# Editing a minibinder against a DNA-binding HTH domain-containing protein

## The starting design

The starting design was a 93-residue minibinder directed at a DNA-binding helix-turn-helix (HTH) domain-containing protein. Each reported effect rests on a computed assessment of a predicted structure, and nothing was measured.

Target sequence: MLKTKSIQVCTVADVLVKTRGNQLQAAKILGIHRGSLFNWIKAGIEKEKLVRVEIHGDFEEKLTVINH

Starting binder sequence: QKDRSNSFIRIEIQIYEDEKGEELAKQSVTRRFDEGQEEGRALAELFKALENIDSGKRITLTELIELLKEAKEKYKNEKEVADILELILEALQ

Structure prediction before any mutation:
Amino acid sequence: MLKTKSIQVCTVADVLVKTRGNQLQAAKILGIHRGSLFNWIKAGIEKEKLVRVEIHGDFEEKLTVINH
Amino acid sequence: QKDRSNSFIRIEIQIYEDEKGEELAKQSVTRRFDEGQEEGRALAELFKALENIDSGKRITLTELIELLKEAKEKYKNEKEVADILELILEALQ
Repeated sequence: MLKTKSIQVCTVADVLVKTRGNQLQAAKILGIHRGSLFNWIKAGIEKEKLVRVEIHGDFEEKLTVINH
Repeated sequence: QKDRSNSFIRIEIQIYEDEKGEELAKQSVTRRFDEGQEEGRALAELFKALENIDSGKRITLTELIELLKEAKEKYKNEKEVADILELILEALQ
């Protein structure tokens, strides 16, 4: 019997592109405090923050910042 | 052409039983990258770690788990990579 396990990963920077730079919206999507996001952007490390993407149905995604 | 949404790496592991009841596994890695977007170091290292495991060959699930544990130890100083490898290991258990 075939089973499939899947993990999908992007970055915080990718979420900022998706929200067209809207930090409040990106923080809400990521489920994090906007202050944390602001600090990562200020430090220039948003491309280094990995995000797990879980897809639930056709139009629902849950995004979780790894190790946060 | 398709509109871009997000760059990503997707890891898929297919698990099946052979005729003797042994669990076999095949790992595949898909990578999509928005044109003109610079890849961050963490994603590049994650892809490198997974490339070293991704043979496209069927191996036992036990062998795949051991390869993933070895990769996690090799990348222990790359915390983001090690954490993804742990997530994969957790999904296999």

The binder's first strand ran antiparallel to a target strand, with Ile9, Ile11, Ile13 and Ile15 making backbone hydrogen bonds to target Val9, Ile7, Lys5 and Lys3, respectively. Binder helix 1 and the preceding loop met the target around Lys47, Glu48 and Leu50, while helix 3 covered target Ile7, Val9 and Ile66.

Each design added a pair of edits to the incumbent, the best design up to that point. Below, residues belong to the binder unless identified as the target's.

## The paired strand and helix 3

The I15F/L87K mutant was predicted to bind far less avidly than the incumbent. Ile15 had rested against target Lys3, and Leu87 had grazed target Ile7, Arg52 and Ile66. No reliable complex emerged, so neither the bulkier ring nor the positive charge could be singled out.

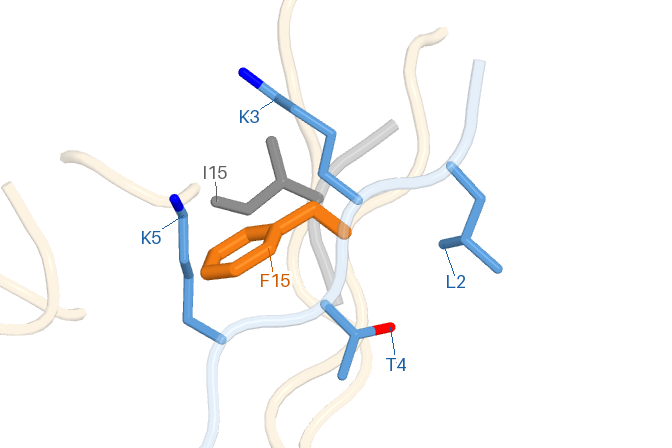
I15F near target Leu2, Lys3, Thr4 and Lys5, overlaid on the earlier pose, with the old side chain gray, the new one orange and target residues blue. These views use one predicted model apiece and draw its polar contacts as dashes; only those that persist from model to model count as bonds in the text.

The E17D/A91R variant bound much worse in the prediction. Glu17 had only brushed target Met1, and Ala91 target Lys5 and Ile7. The new placement was uncertain, but an arginine near target Lys5 and Arg52 may have been repelled.

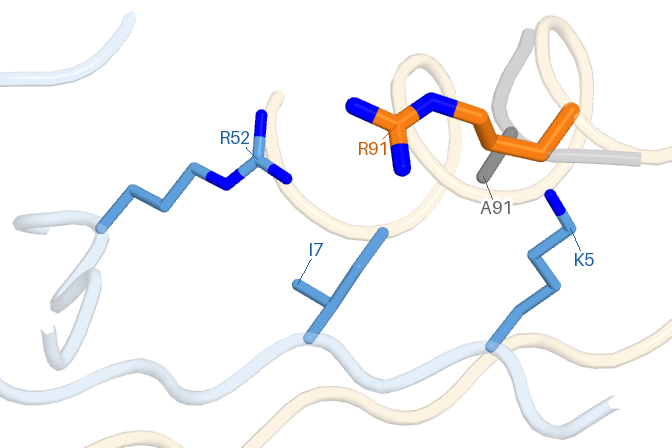
A91R overlaid on the earlier pose, near target Lys5, Ile7 and Arg52.

For Q1S/A91E, the bottom line was improved predicted binding. Position 1 made no lasting contact before or after. Glu91, however, lay against target Ile7 and formed a salt bridge with target Arg52, which alanine could not do. Together with the arginine result, this suggested a preference for negative charge here. This design became the incumbent.

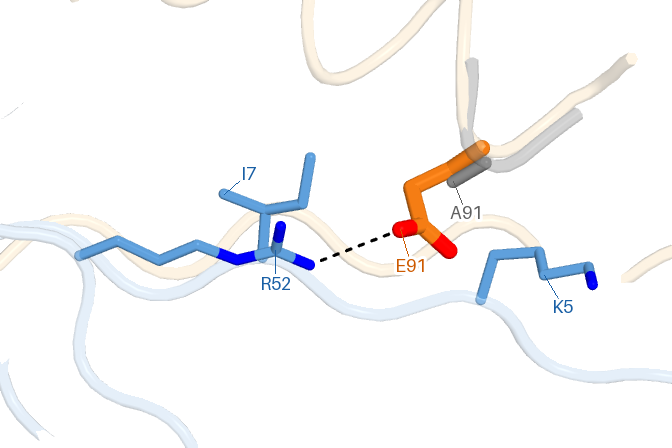
A91E with target Lys5, Ile7 and Arg52.

The I11E/K79Y mutant was expected to bind far less avidly, and no dependable pose was found. Ile11 had packed against target Ile7, whereas Lys79 had only skimmed target Asn67. A charge at the hydrophobic strand contact was the likelier problem.

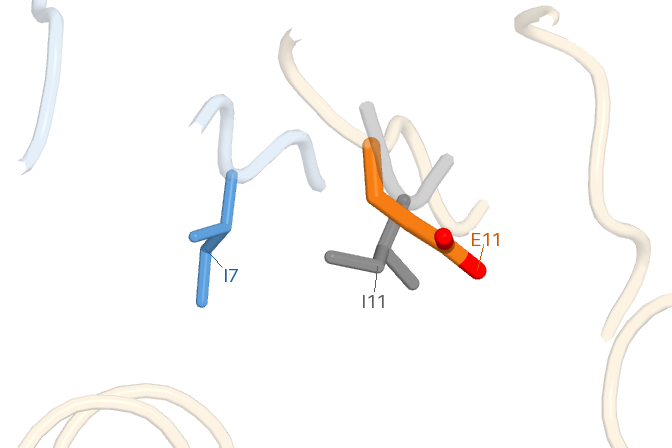
I11E overlaid on the earlier pose, beside target Ile7.

## The strand and the region around helix 1

The S5A/F8H variant was modelled as a worse binder. Ala5 lost serine's faint contacts with target Asp14, Val17 and Lys18. Phe8 had lain on target Gln8, but His8 instead met target Val9 and Cys10 and hydrogen-bonded to target Asp14. Arg10 lost its hydrogen bond to target Gln8, so the new contacts may have come at the expense of the original strand arrangement.

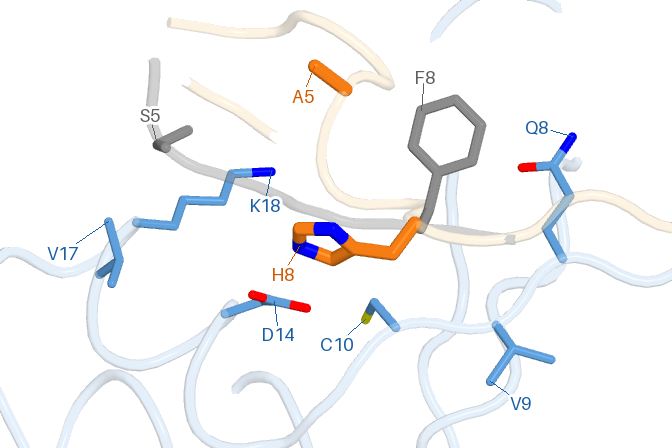
F8H and S5A with target Gln8, Val9, Cys10, Asp14, Val17 and Lys18.

With I11V/L46I, the net result was poorer predicted binding. The shorter Val11 kept the backbone bond to target Ile7 but no longer packed against it. In helix 1, Ile46 reached target Leu50, where leucine had made no stable contact. Nearby, Glu38 lost its salt bridge to target Lys47, Arg41 and Ala42 lost their backbone bonds to target Glu48, and Glu80 approached that like-charged residue. Either region could have been responsible.

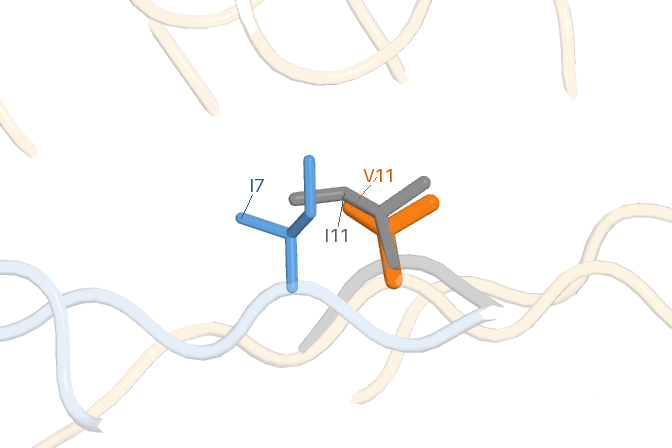
I11V beside target Ile7.

The F8Y/E80L mutant was predicted to bind much less avidly. Tyr8 sat on target Gln8 as phenylalanine had. Leu80, in helix 3, kept the contact with target Leu50 and added target Glu48 and Asn67. Ala42 meanwhile left target Leu50, and both it and Arg41 lost their bonds to target Glu48, suggesting that leucine had displaced the start of helix 1.

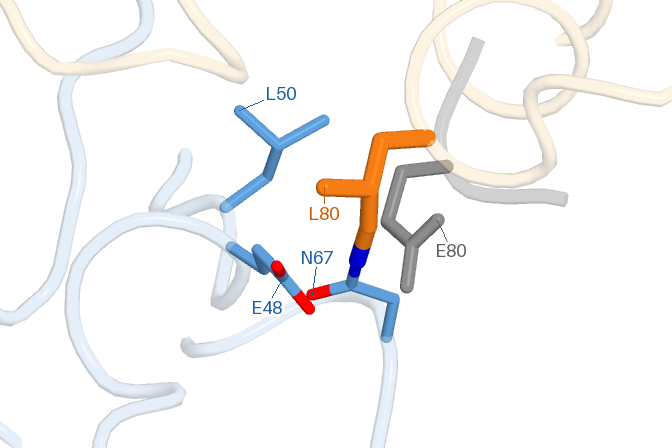
E80L with target Glu48, Leu50 and Asn67.

The Q14L/E38D variant bound about as well in the model and was not kept. Leu14 preserved the packing on target Leu2, and Asp38 preserved the salt bridge to target Lys47 while also lying against it. The backbone bonds to target Glu48 disappeared again, so their loss need not carry a net cost.

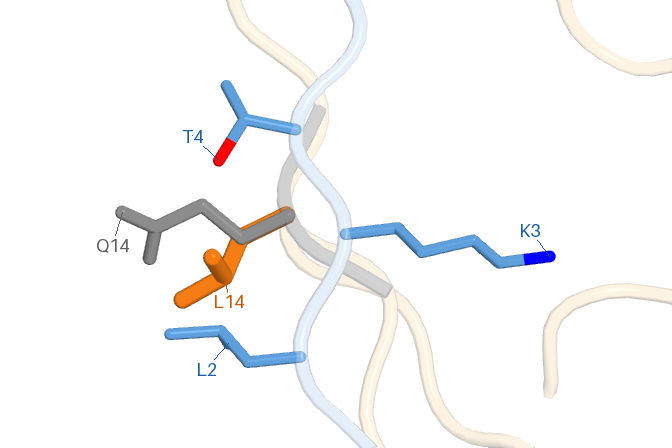
Q14L with target Leu2, Lys3 and Thr4.

The computed outcome of F8Y/L46D was far poorer binding, with no trustworthy pose. Phe8 had contacted target Gln8, while Leu46 had no persistent target contact. Aspartate may have disturbed hydrophobic packing around helix 1, although tyrosine at position 8 had now appeared in two large declines.

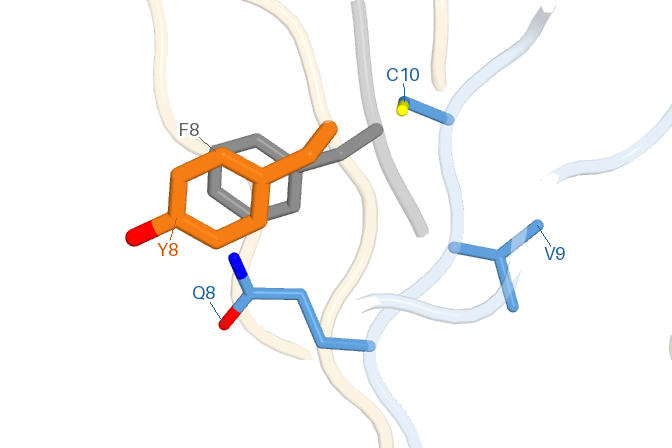
F8Y with target Gln8, Val9 and Cys10.

The E38K/L87A mutant was expected to bind less avidly. The charge reversal removed the salt bridge to target Lys47. Ala87 lost leucine's packing on target Ile66 and only grazed target Ile7 and Arg52. New contacts from Lys79 to target Asn67 and Asp83 to target Ile66 apparently did not compensate.

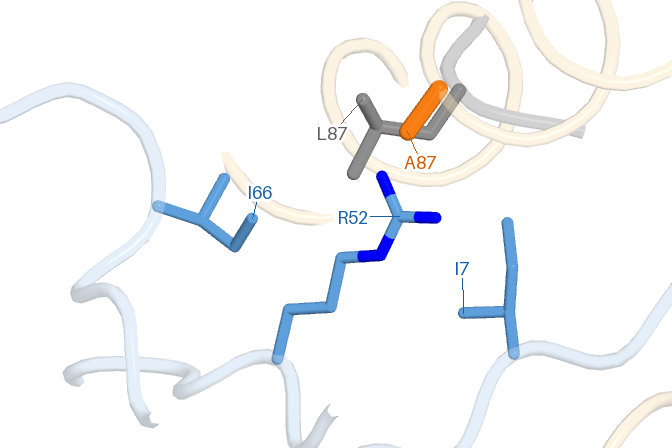
L87A with target Ile7, Arg52 and Ile66.

## The N-terminal loop and the strand

The N6S/I11T variant bound far worse in the prediction and could not be placed reliably. Asn6 had been only marginally in touch with target Asp14 and Lys18. Threonine retained isoleucine's branching but was smaller and polar, probably a poor match for target Ile7.

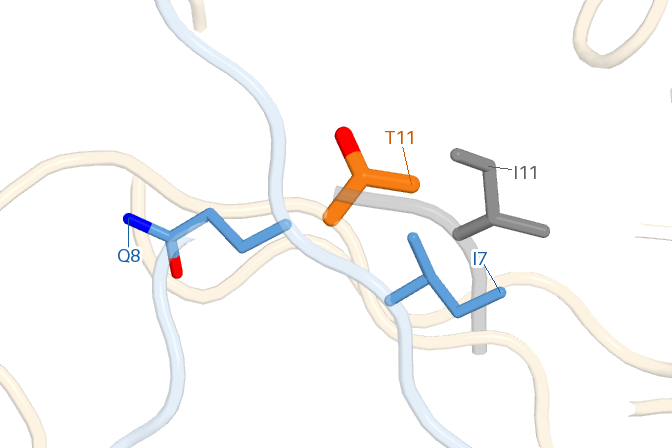
I11T overlaid on the earlier pose, near target Ile7 and Gln8.

Overall, R10Q/I13Y left predicted binding about unchanged and was not adopted. Gln10 gave up arginine's packing on target Gln8 but hydrogen-bonded to both it and target Ser6. Tyr13 kept the backbone bond to target Lys5, an interaction that needs no particular side chain.

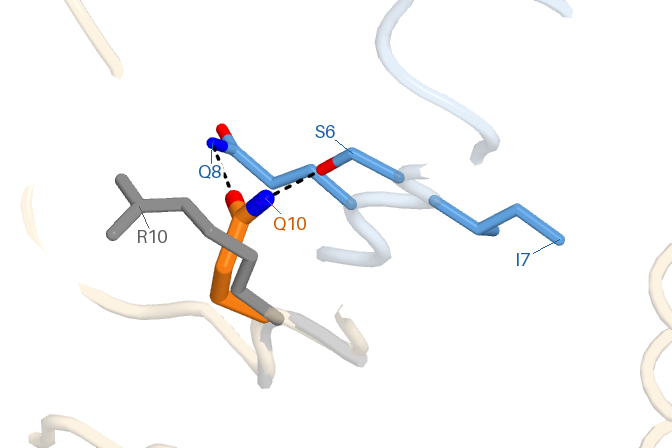
R10Q with target Ser6, Ile7 and Gln8.

The S7N/I88V mutant was predicted to bind more avidly than the incumbent, and replaced it. Ser7 had just brushed target Val9, Cys10 and Asp14, whereas the longer Asn7 packed against that aspartate and hydrogen-bonded to it. Val88 covered target Ile7 as isoleucine had, making the loop edit the more plausible source of the gain.

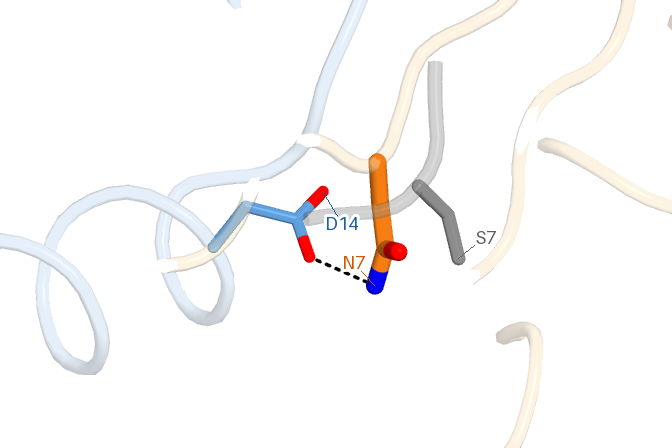
S7N beside target Asp14.

The R10Q/L87I variant was computed to bind worse. Gln10 again bonded to target Ser6 and Gln8. Ile87 leaned on target Arg52 rather than target Ile66, while Asn7 stopped packing on target Asp14 and Ile84 left target Leu50. Because R10Q had been tolerated in an earlier pairing, the altered shape at position 87 was the likelier cause.

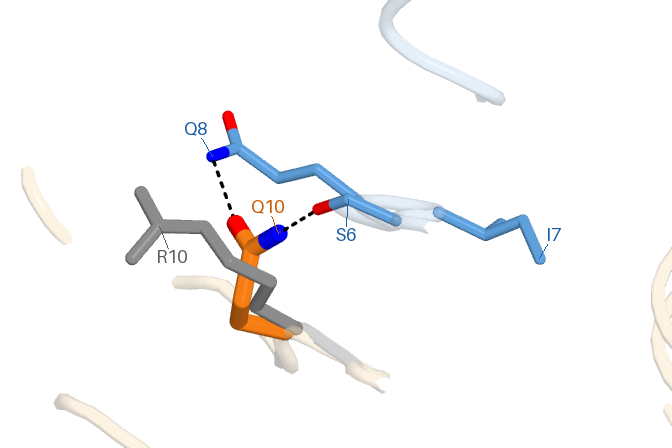
R10Q next to target Ser6, Ile7 and Gln8.

For I11E/I13W, the result was much poorer predicted binding, without a credible pose. The original isoleucines had paired through the backbone with target Ile7 and Lys5. Tryptophan's bulk may have contributed, but position 13 had accepted tyrosine, while every change at position 11 had accompanied a decline.

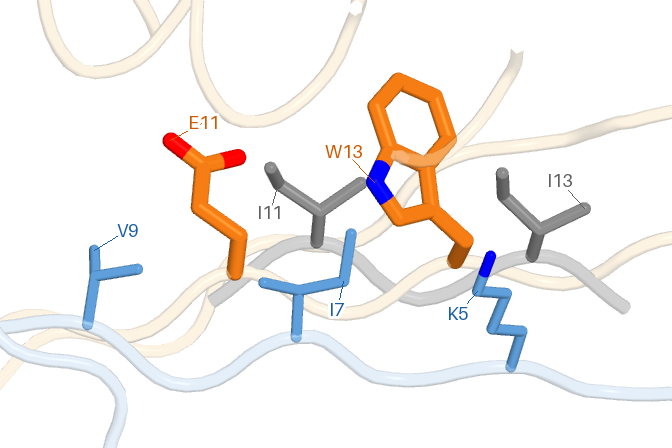
I13W and I11E with target Lys5, Ile7 and Val9.

The D3S/I9V mutant was expected to bind much as the incumbent did and was not retained. Ser3 grazed target Lys18, where aspartate had made no lasting contact. Val9, also well suited to strands, kept the backbone bond to target Val9. Leu43 and Leu46 gained packing on that target residue, while Leu87 left target Ile66.

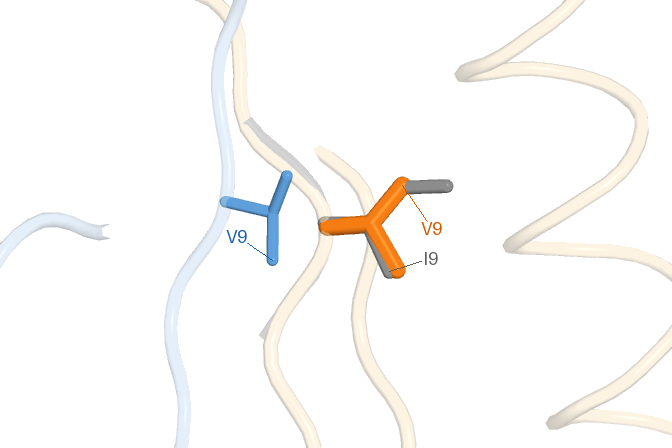
I9V beside target Val9.

## The loops and neighboring contacts

The E23Y/E38L variant was modelled as a far worse binder. Glu23, in strand 2, had formed a salt bridge with target Lys3, and Glu38 with target Lys47. Neither replacement held any steady contact. Tyr16 also left target Leu2, and the backbone bonds to target Glu48 were lost. Removing both charge pairs probably outweighed new contacts along the strand.

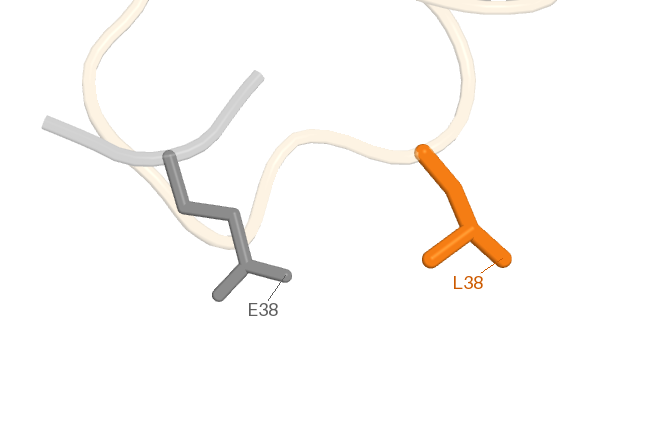
E38L, with the old binder overlaid on the new pose and no target residue near enough to draw.

On balance, N7L/Q37E gave poorer predicted binding. Leucine could not reproduce asparagine's hydrogen bond to target Asp14 and made only glancing contacts. Glu37 lost glutamine's slight contact with target Asp14 and Val17, perhaps through charge repulsion. Both changes were consistent with the aspartate preferring a hydrogen-bond donor.

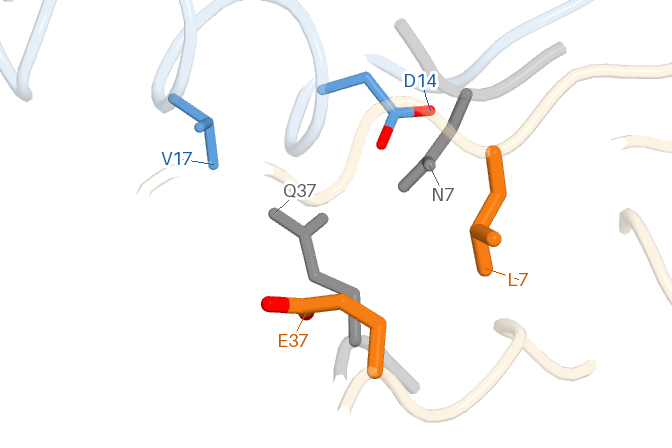
N7L and Q37E with target Asp14 and Val17.

The S5Y/A42P mutant was predicted to bind more avidly and became the incumbent. Ser5 had only skimmed target Asp14 and Lys18. Tyr5 packed against these and target Cys10, Val53 and Glu61, and hydrogen-bonded to the glutamate. Pro42 replaced alanine's backbone bond to target Glu48 with packing and stayed on target Leu50. Glu38 lost its salt bridge, while Arg41 now lay against target Lys47 and formed a salt bridge with target Glu48. The broad tyrosine contact probably helped, although the edits were not tested separately.

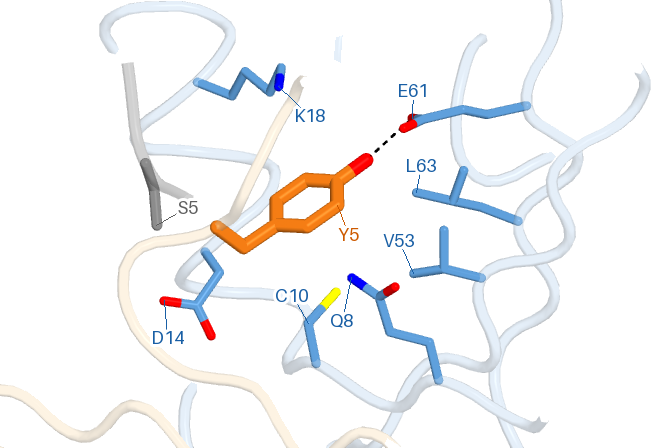
S5Y with target Gln8, Cys10, Asp14, Lys18, Val53, Glu61 and Leu63.

## What the target wants from a binder

The best design carried Q1S, S5Y, S7N, A42P, I88V and A91E. It was predicted to bind far better than the starting design, with a confidently modelled interface.

Final binder sequence: SKDRYNNFIRIEIQIYEDEKGEELAKQSVTRRFDEGQEEGRPLAELFKALENIDSGKRITLTELIELLKEAKEKYKNEKEVADILELVLEELQ

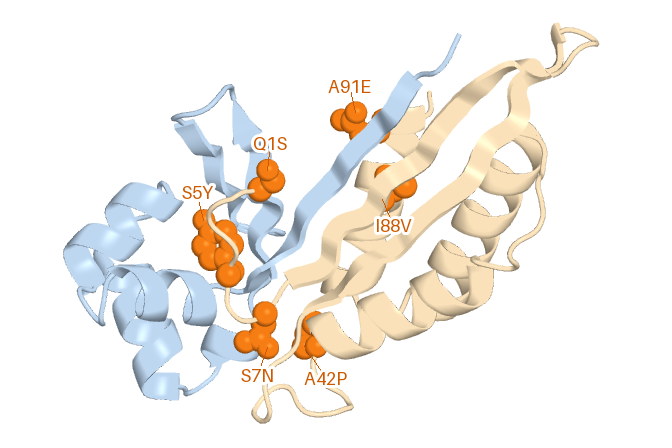
The final complex, with the target pale blue, the binder pale orange and side chains that differ from the start as orange spheres.

Because edits came in pairs, preferences at single positions remained inferences. The predictions favored a strand paired with the target through positions 9, 11, 13 and 15, with isoleucine kept at 11 and phenylalanine at 8. Positions 9, 10, 13 and 14 tolerated some variation. Beside the strand, they favored hydrophobic residues at 43, 46, 84 and 88 over target Ile7, Val9 and Leu50, with leucine retained at 87 and proline accepted at 42.

At the edges, the predictions favored a large aromatic hydrogen-bond donor at 5, a polar donor at 7 for target Asp14, and an acid at 91 for target Arg52. Acids at 23 and 38 appeared worth keeping, although the best design managed without the salt bridge from 38. They argued against smaller or polar residues at 11, positive charge at 38, 87 or 91, aspartate at 46 and leucine at 7 or 80.